User: My target is a group-specific protein from the Bacillus cereus group: MIEGTLIISKTDIEYLEENWGIRSSEKKEYELFLPTEEVVKIVIDPCTSIMKASLYDGDRLLLEHNIQVEKDCLGILCFKLPLRKYEIKIVTEVRNSPK
My starting minibinder is: SSSSSSYSMLILKEEDGTYLVVVKIEDEEDAREVARELRKLLGVEVLFYIRGGSPYVSARVTEEQADEALAFIMYFFYLKNQ

Predicted starting complex, target first:
Amino acid sequence: MIEGTLIISKTDIEYLEENWGIRSSEKKEYELFLPTEEVVKIVIDPCTSIMKASLYDGDRLLLEHNIQVEKDCLGILCFKLPLRKYEIKIVTEVRNSPK
Amino acid sequence: SSSSSSYSMLILKEEDGTYLVVVKIEDEEDAREVARELRKLLGVEVLFYIRGGSPYVSARVTEEQADEALAFIMYFFYLKNQ
């Protein structure tokens, strides 16, 4: 399991705060290349308050996780990617919340 | 930009208990300065690389060092954007 925290600039925080819960359609997207050549992509939708965190190995999507974000947590955003390096999990379990 | 500088940062906890700090910095000169300052601050190997047209600074660190890096990065860009 890989756990991550995204930290964004004050300018981006100000944008998200000003547009939080408003019917602005502009999402904030972050794509960060790891030194291992894996890519973490994070999309924050201020309209829905959802952050989507994705891990790629090249063009191959390894895992994607949606996280509900609170407005007062915009400076430091935490996510979890439960996928091990070089291992692919069957995603069907993610679509249905386990009990 | 002329009056501000942008960044985003990931702190990833690996399964072996180490942390990977990755900072994407819009301005290459700022990225190189950040890399120098992090090397001084943390005393560890710090990588600078350009990928997808963007400069990056990364380091493998302990949890305490990740906290120190975060505090420094926030402070660095706070000063730049005054």
């Amino acid at each position: 399991m890989i756990e991550g925290t995204l930290i964004i600039s004050k300018t981006d925080i100000e944008y998200l705060e000003e547009n939080w819960g408003i019917r602005s359609s502009e999402k904030k997207e972050y794509e960060l290349f790891l030194p291992t050549e894996e890519v973490v992509k994070i999309v924050i939708d201020p309209c829905t308050s959802i952050m989507k965190a994705s891990l790629y190995d090249g063009d191959r999507l390894l895992l994607e996780h949606n996280i509900q974000v609170e407005k007062d947590c915009l400076g430091i955003l935490c996510f979890k990617l439960p996928l091990r390096k070089y291992e692919i999990k069957i995603v069907t379990e993610v679509r249905n919340s386990p009990k | 930009s002329s009056s501000s500088s942008s960044y985003s940062m990931l702190i990833l906890k690996e399964e072996d208990g180490t942390y990977l700090v990755v900072v994407k910095i819009e301005d290459e000169e700022d990225a190189r300065e950040v890399a120098r300052e992090l090397r001084k601050l943390l005393g560890v190997e710090v990588l600078f690389y350009i990928r997808g047209g963007s400069p990056y600074v990364s380091a493998r660190v302990t949890e305490e060092q990740a906290d120190e890096a975060l505090a420094f990065i926030m402070y660095f860009f706070y000063l730049k954007n005054q």
How does it sit?

Advisor: The binder's first strand pairs with a target strand, with M9, I11 and K13 forming backbone hydrogen bonds to target I7, T5 and E3. Binder L10 and L12 meet hydrophobic side chains, while Y49, R51 and Y56 lie against the target stretch from E31 to P35. All structures and binding effects here are computational predictions, not measurements.

User: Binder Y49 and R51 hydrogen-bond to the backbone of target F33 and L34, respectively. Is Y49T+R51V predicted to bind more tightly than the starting baseline?

Advisor: No, it is predicted to bind far less tightly. No reliable pose emerges. Both shorter side chains probably fall short of that backbone, though their effects cannot be separated here.

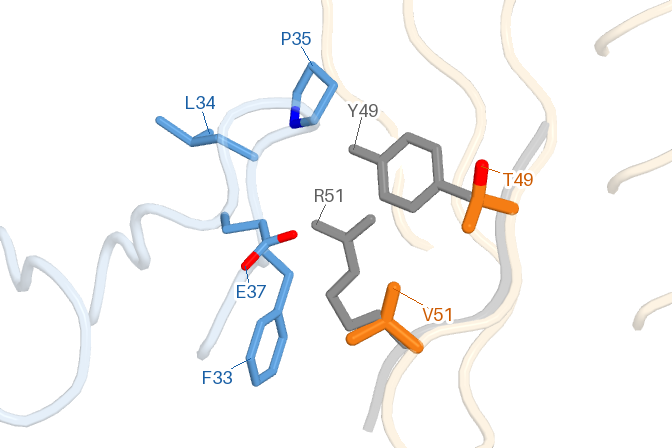
Y49T+R51V overlaid on the earlier pose near target F33, L34 and P35, with old side chains gray, new ones orange and target residues blue. Dashes in these pictures mark polar contacts in a single prediction; some don't hold up in repeat predictions, and the text doesn't count them.

User: Binder I11 rests on target I7, and E14 grazes target I2. Would I11D+E14Y make the complex more or less stable?

Advisor: Much less stable, by prediction, with no dependable pose. Aspartate suits a strand and a hydrophobic neighbor poorly, but either mutation could contribute.

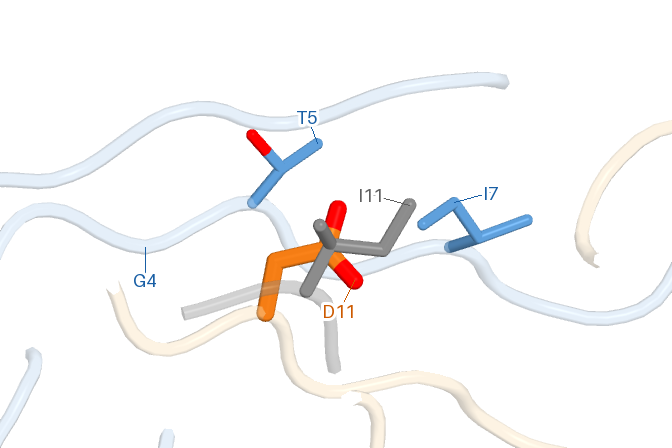
I11D overlaid on the earlier pose near target G4, T5 and I7.

User: Binder L10 nestles among target L6, L32, V40 and F79, and R51 leans on target F33. Is L10M+R51N worth synthesizing if my goal is higher predicted affinity?

Advisor: No, it is predicted to bind far worse. Its placement is uncertain, so contacts cannot say which mutation matters.

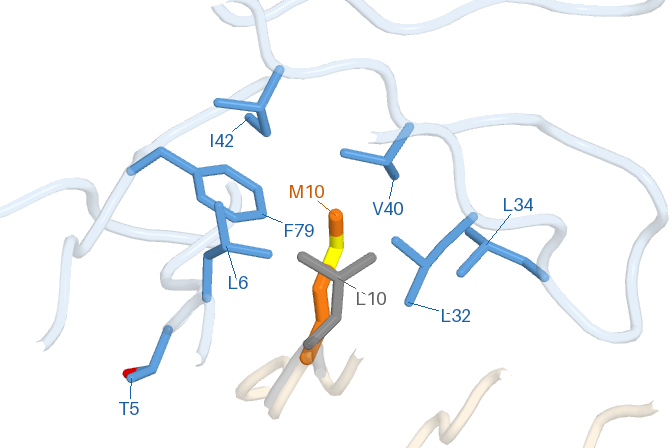
L10M near target L6, L32, V40 and F79.

User: Binder Y7 skims target I7 through S9, and M9 lies against target I7. Does Y7V+M9S damage the interface?

Advisor: Yes, predicted binding suffers. The strand pairing survives and binder R51 reaches target E37, but binder L10 loses target L32 and F79, and binder K24 also loses L32. The smaller pair may loosen nearby packing.

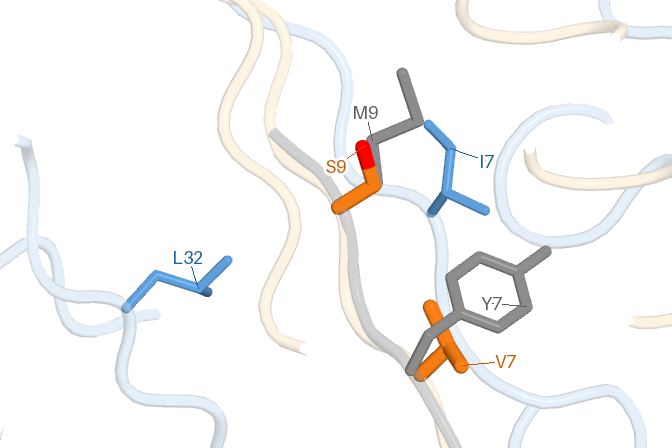
Y7V+M9S near target I7 and L32.

User: Does E14F alone, replacing the glutamate that grazes target I2, tighten predicted binding?

Advisor: No, predicted binding is about as tight. The ring finds target I90, but binder L10 loses target L6 and L32, and binder R51 loses its hydrogen bond. Gains and losses may cancel, and the baseline stays.

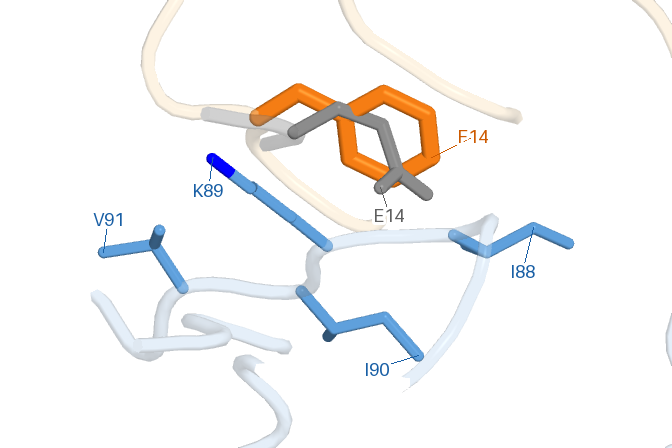
E14F near target I88, K89, I90 and V91.

User: Binder L10 occupies its hydrophobic pocket, and L70 touches target I7. What would L10K+L70Y do to the complex's stability?

Advisor: It is expected to fall sharply, and no convincing pose appears. Burying lysine's charge is a plausible cause, although the tyrosine is not tested alone.

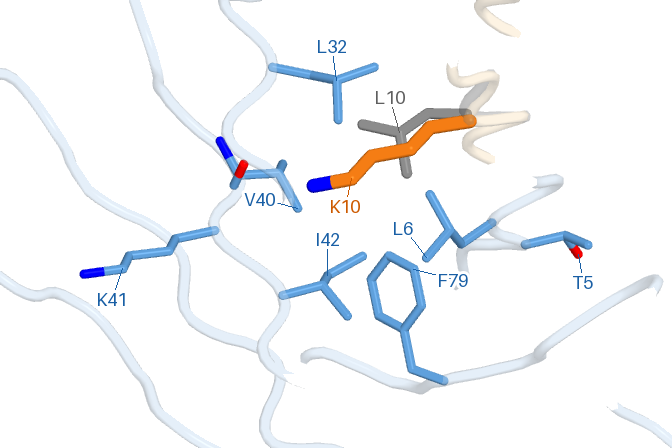
L10K overlaid on the earlier pose near target L6, L32, V40 and F79.

User: Binder L12 contacts target I2 and L34, and R51 contacts target F33 and L34. Is L12K+R51Y worth making?

Advisor: No, predicted binding is far weaker, without a trustworthy pose. Lysine may be unwelcome between hydrophobic side chains, but the tyrosine could share the blame.

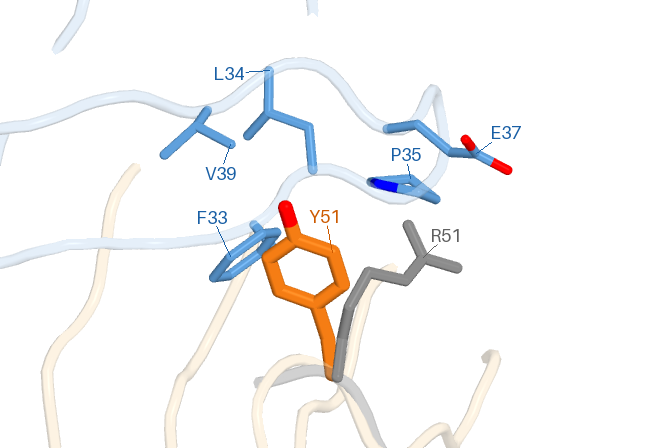
R51Y overlaid on the earlier pose near target F33, L34 and E37.

User: Binder S6, in a loop, brushes target S9. Does S6R harm the interface?

Advisor: No, binding is expected to hold. Arginine forms a salt bridge with target D12, while binder R51 loses its hydrogen bond. A bridge exposed to water may add little, and the baseline is unchanged.

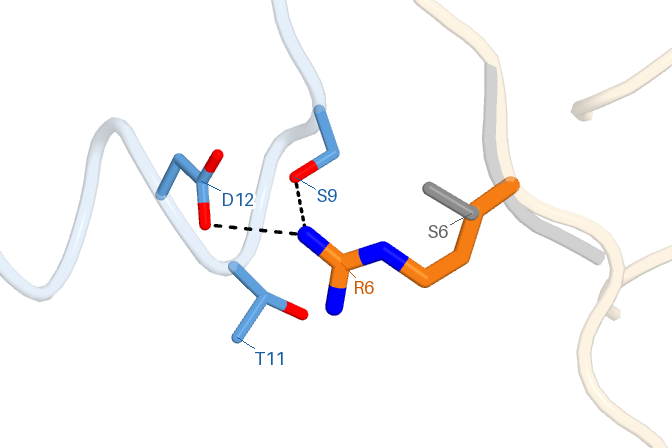
S6R near target S9, T11 and D12.

User: Binder R51 touches target F33 and bonds to the target L34 backbone. Is R51I alone expected to bind more tightly?

Advisor: No, less tightly, as modelled. Isoleucine keeps the F33 contact, but its branched, nonpolar side chain cannot hydrogen-bond and may suit this site poorly.

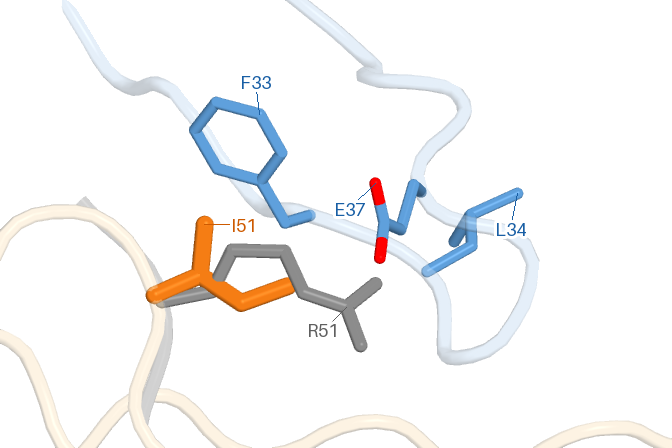
R51I near target F33, L34 and E37.

User: Binder Y49 bonds to the target F33 backbone and covers target L34 and P35. Would Y49M leave the complex more or less stable?

Advisor: Far less stable, the prediction says. Methionine makes no lasting contact, and binder S58 loses target P35. Tyrosine's ring and hydroxyl together appear to anchor this region.

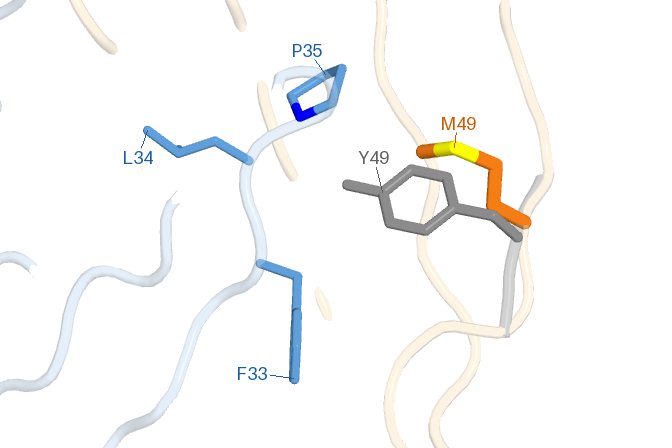
Y49M near target F33, L34 and P35.

User: Binder L12 spans target I2 and L34. Is the L12V candidate worth synthesizing?

Advisor: No, it is predicted to bind worse. Valine only skims target I2 through G4, and binder L10 loses target L6 and L32. Being hydrophobic seems insufficient without leucine's reach.

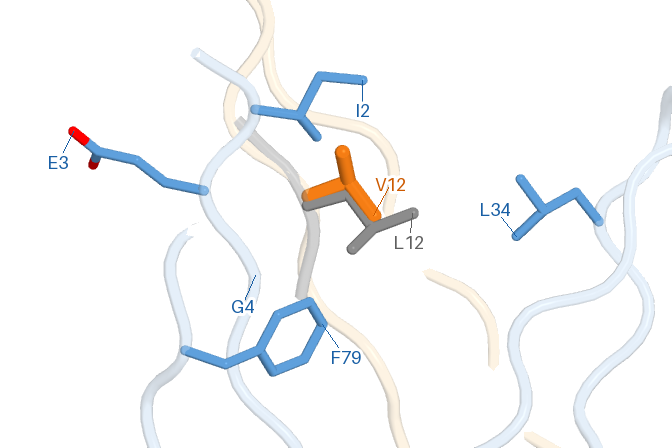
L12V near target I2, E3, G4 and L34.

User: Binder R60 has no consistent target contact. Does R60W damage the interface?

Advisor: No, it is predicted to benefit binding, and it becomes the baseline. Tryptophan settles against target P35, plausibly because a flat aromatic face suits proline's ring.

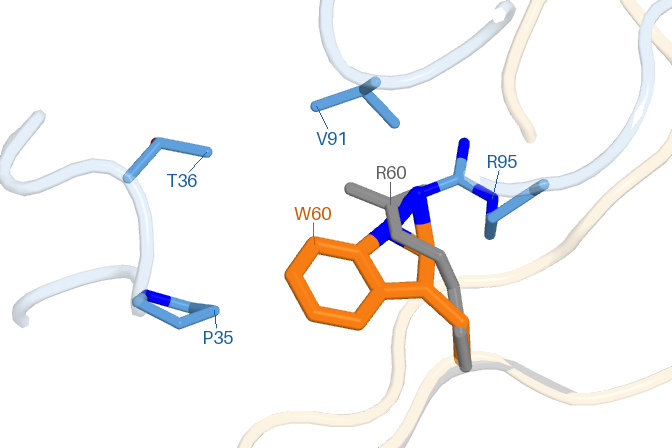
R60W near target P35, T36, V91 and R95.

User: Binder G52, in a loop, just reaches target F33. Does adding G52S tighten predicted binding?

Advisor: No, computed binding is about the same. Serine makes fuller contact with F33, perhaps too small a gain to matter, so it is not kept.

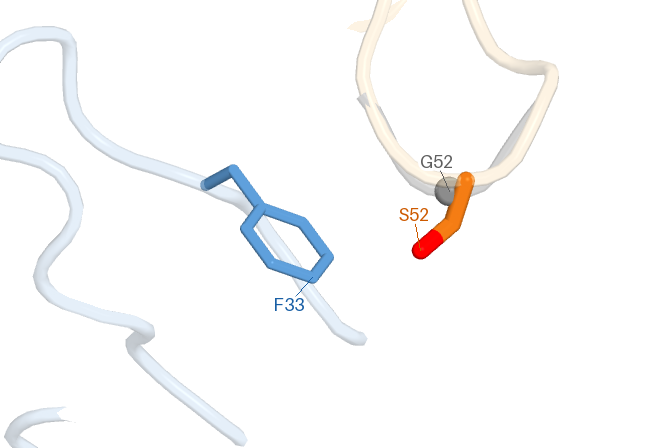
G52S beside target F33.

User: In this baseline, binder R51 rests on target F33 without its earlier hydrogen bond. Would R51Q change the complex's stability?

Advisor: It is predicted to be about equally stable, so arginine stays. Glutamine keeps the F33 contact. Given the isoleucine result, a flexible polar side chain may matter more than charge, though the baselines differ.

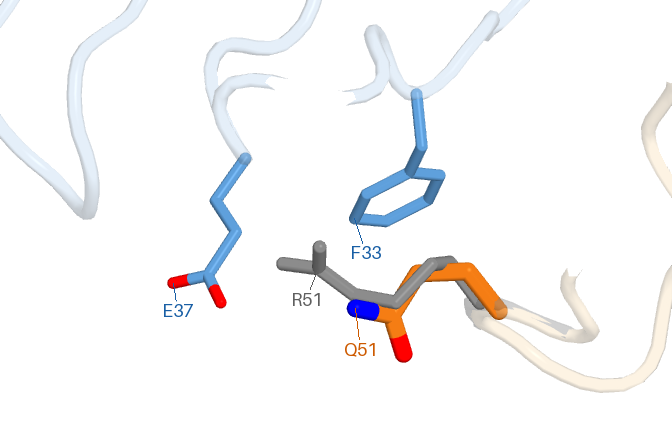
R51Q near target F33 and E37.

User: Binder L10 still contacts target L6, L32, V40 and F79. Is L10F worth making?

Advisor: No, it is expected to bind far worse. The ring keeps L6 and V40 but trades L32 and F79 for target G4, T5 and I42. Binder L12 loses target L34, and binder K24 loses target L32. Phenylalanine seems the wrong shape for this pocket.

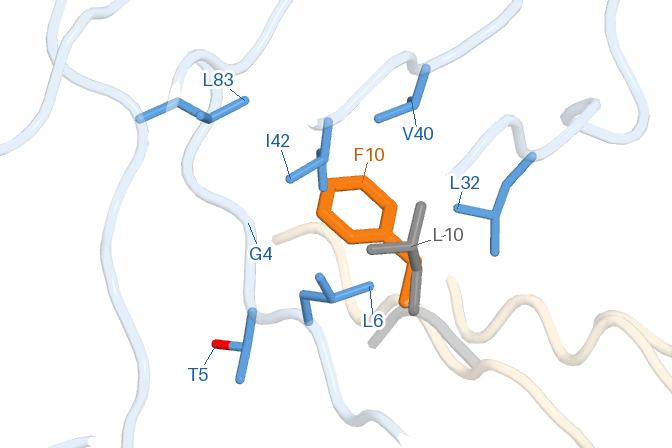
L10F near target G4, T5, L6, V40 and I42.

User: Binder S58 sits against target P35. Does S58N hurt the interface?

Advisor: Yes, modelled binding suffers. Asparagine still touches P35, but the binder shifts and its Y49 loses target L34, suggesting there is little spare room.

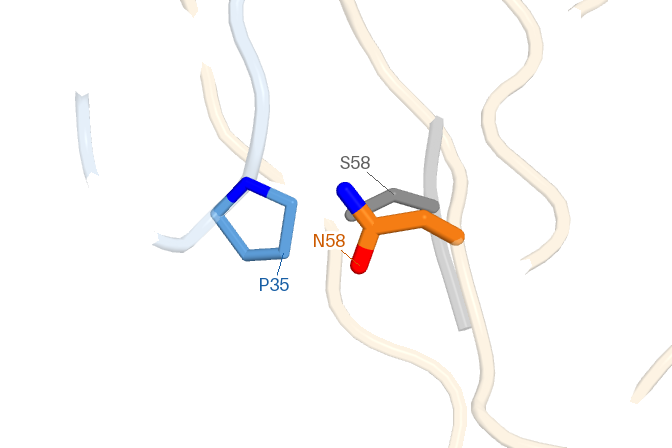
S58N beside target P35.

User: Binder S8 touches target Y30. Binder Y56 lies on target L32 and F33 and bonds to the backbone of target E31 and F33. Is S8A+Y56F predicted to bind more tightly?

Advisor: Yes, more tightly by prediction, and both mutations enter the baseline. Their packing persists without the tyrosine's hydrogen bonds, while binder Y49 gains packing with target F33 and binder L10 loses target L6. Shedding hydroxyls may make burial easier, but neither mutation can be credited alone.

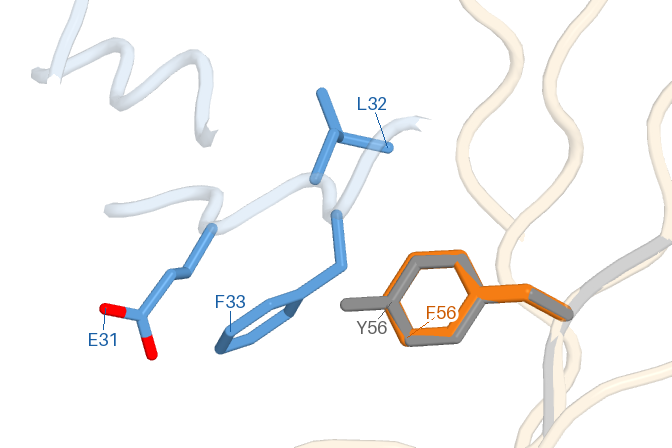
Y56F near target E31, L32 and F33.

User: Binder A8 now touches target Y30. Would A8L make the complex more or less stable?

Advisor: Much less stable, as modelled. Leucine adds target L6, I8 and L32, and other contacts appear elsewhere, but binder L10 loses target F79. The added bulk may displace that neighbor from its pocket.

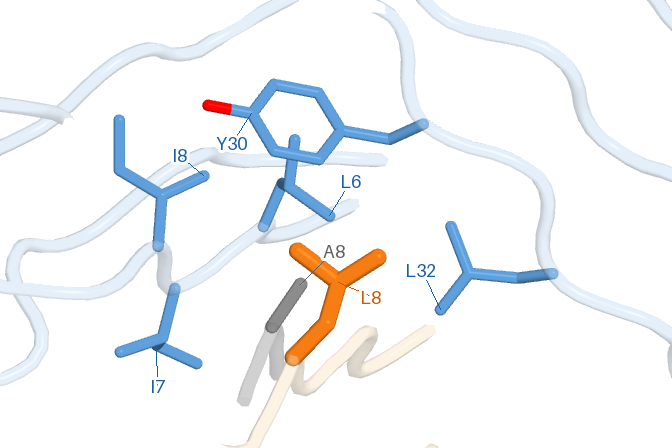
A8L near target L6, I8, Y30 and L32.

User: Binder E14 still only grazes target I2. Is E14F worth synthesizing on this baseline?

Advisor: Yes, likely worth it: predicted binding improves, and it is kept. The ring now lies against target I2 instead of I90, probably extending the hydrophobic contact. The same mutation looked neutral earlier, so its value seems to depend on the surrounding design.

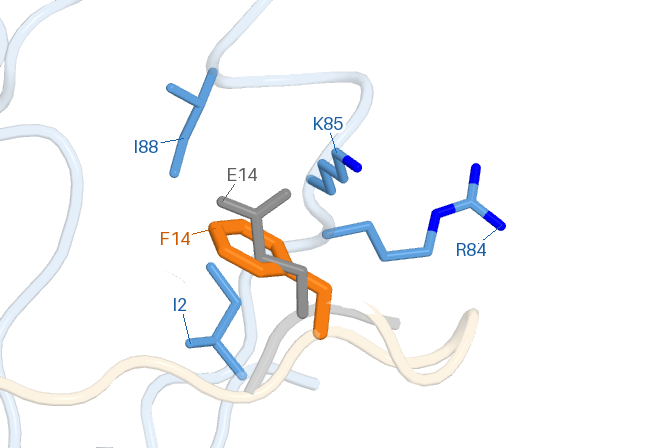
E14F near target I2, R84, K85 and I88.

User: Which design is best overall?

Advisor: The one carrying S8A+E14F+Y56F+R60W, predicted to bind far better than the start: SSSSSSYAMLILKFEDGTYLVVVKIEDEEDAREVARELRKLLGVEVLFYIRGGSPFVSAWVTEEQADEALAFIMYFFYLKNQ

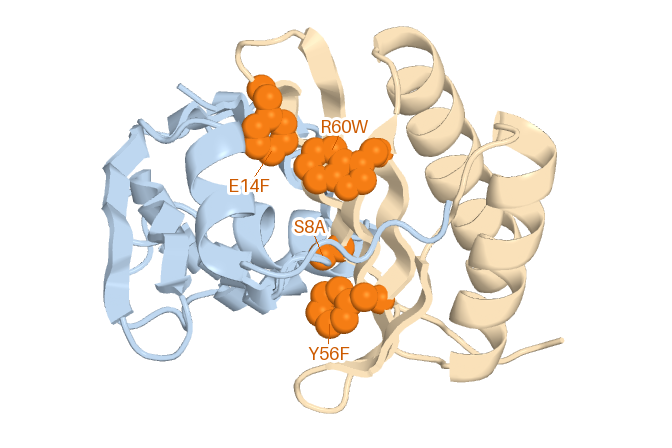
The final complex, with the target pale blue, the binder pale orange and the changed side chains as orange spheres.

User: What does this target want from a binder?

Advisor: The predictions favor a strand paired through binder positions 9, 11 and 13, with leucines at 10 and 12 reaching the target's hydrophobic side chains. Around target L32 through P35, they favor binder Y49, a flexible polar residue at 51 and a small one at 58. Binder A8 and F56 are favored as a pair, and F14 when it can reach target I2. Binder W60 helps when introduced, although its contact with target P35 does not persist in the final model.

They argue against extra bulk at binder positions 8, 10 and 58, a shorter side chain at 12, isoleucine at 51 and losing the tyrosine at 49. Charges at 10 through 12 also look risky, though they appear only in paired mutations. Extra contacts tend to be a poor trade when they unseat the existing hydrophobic packing.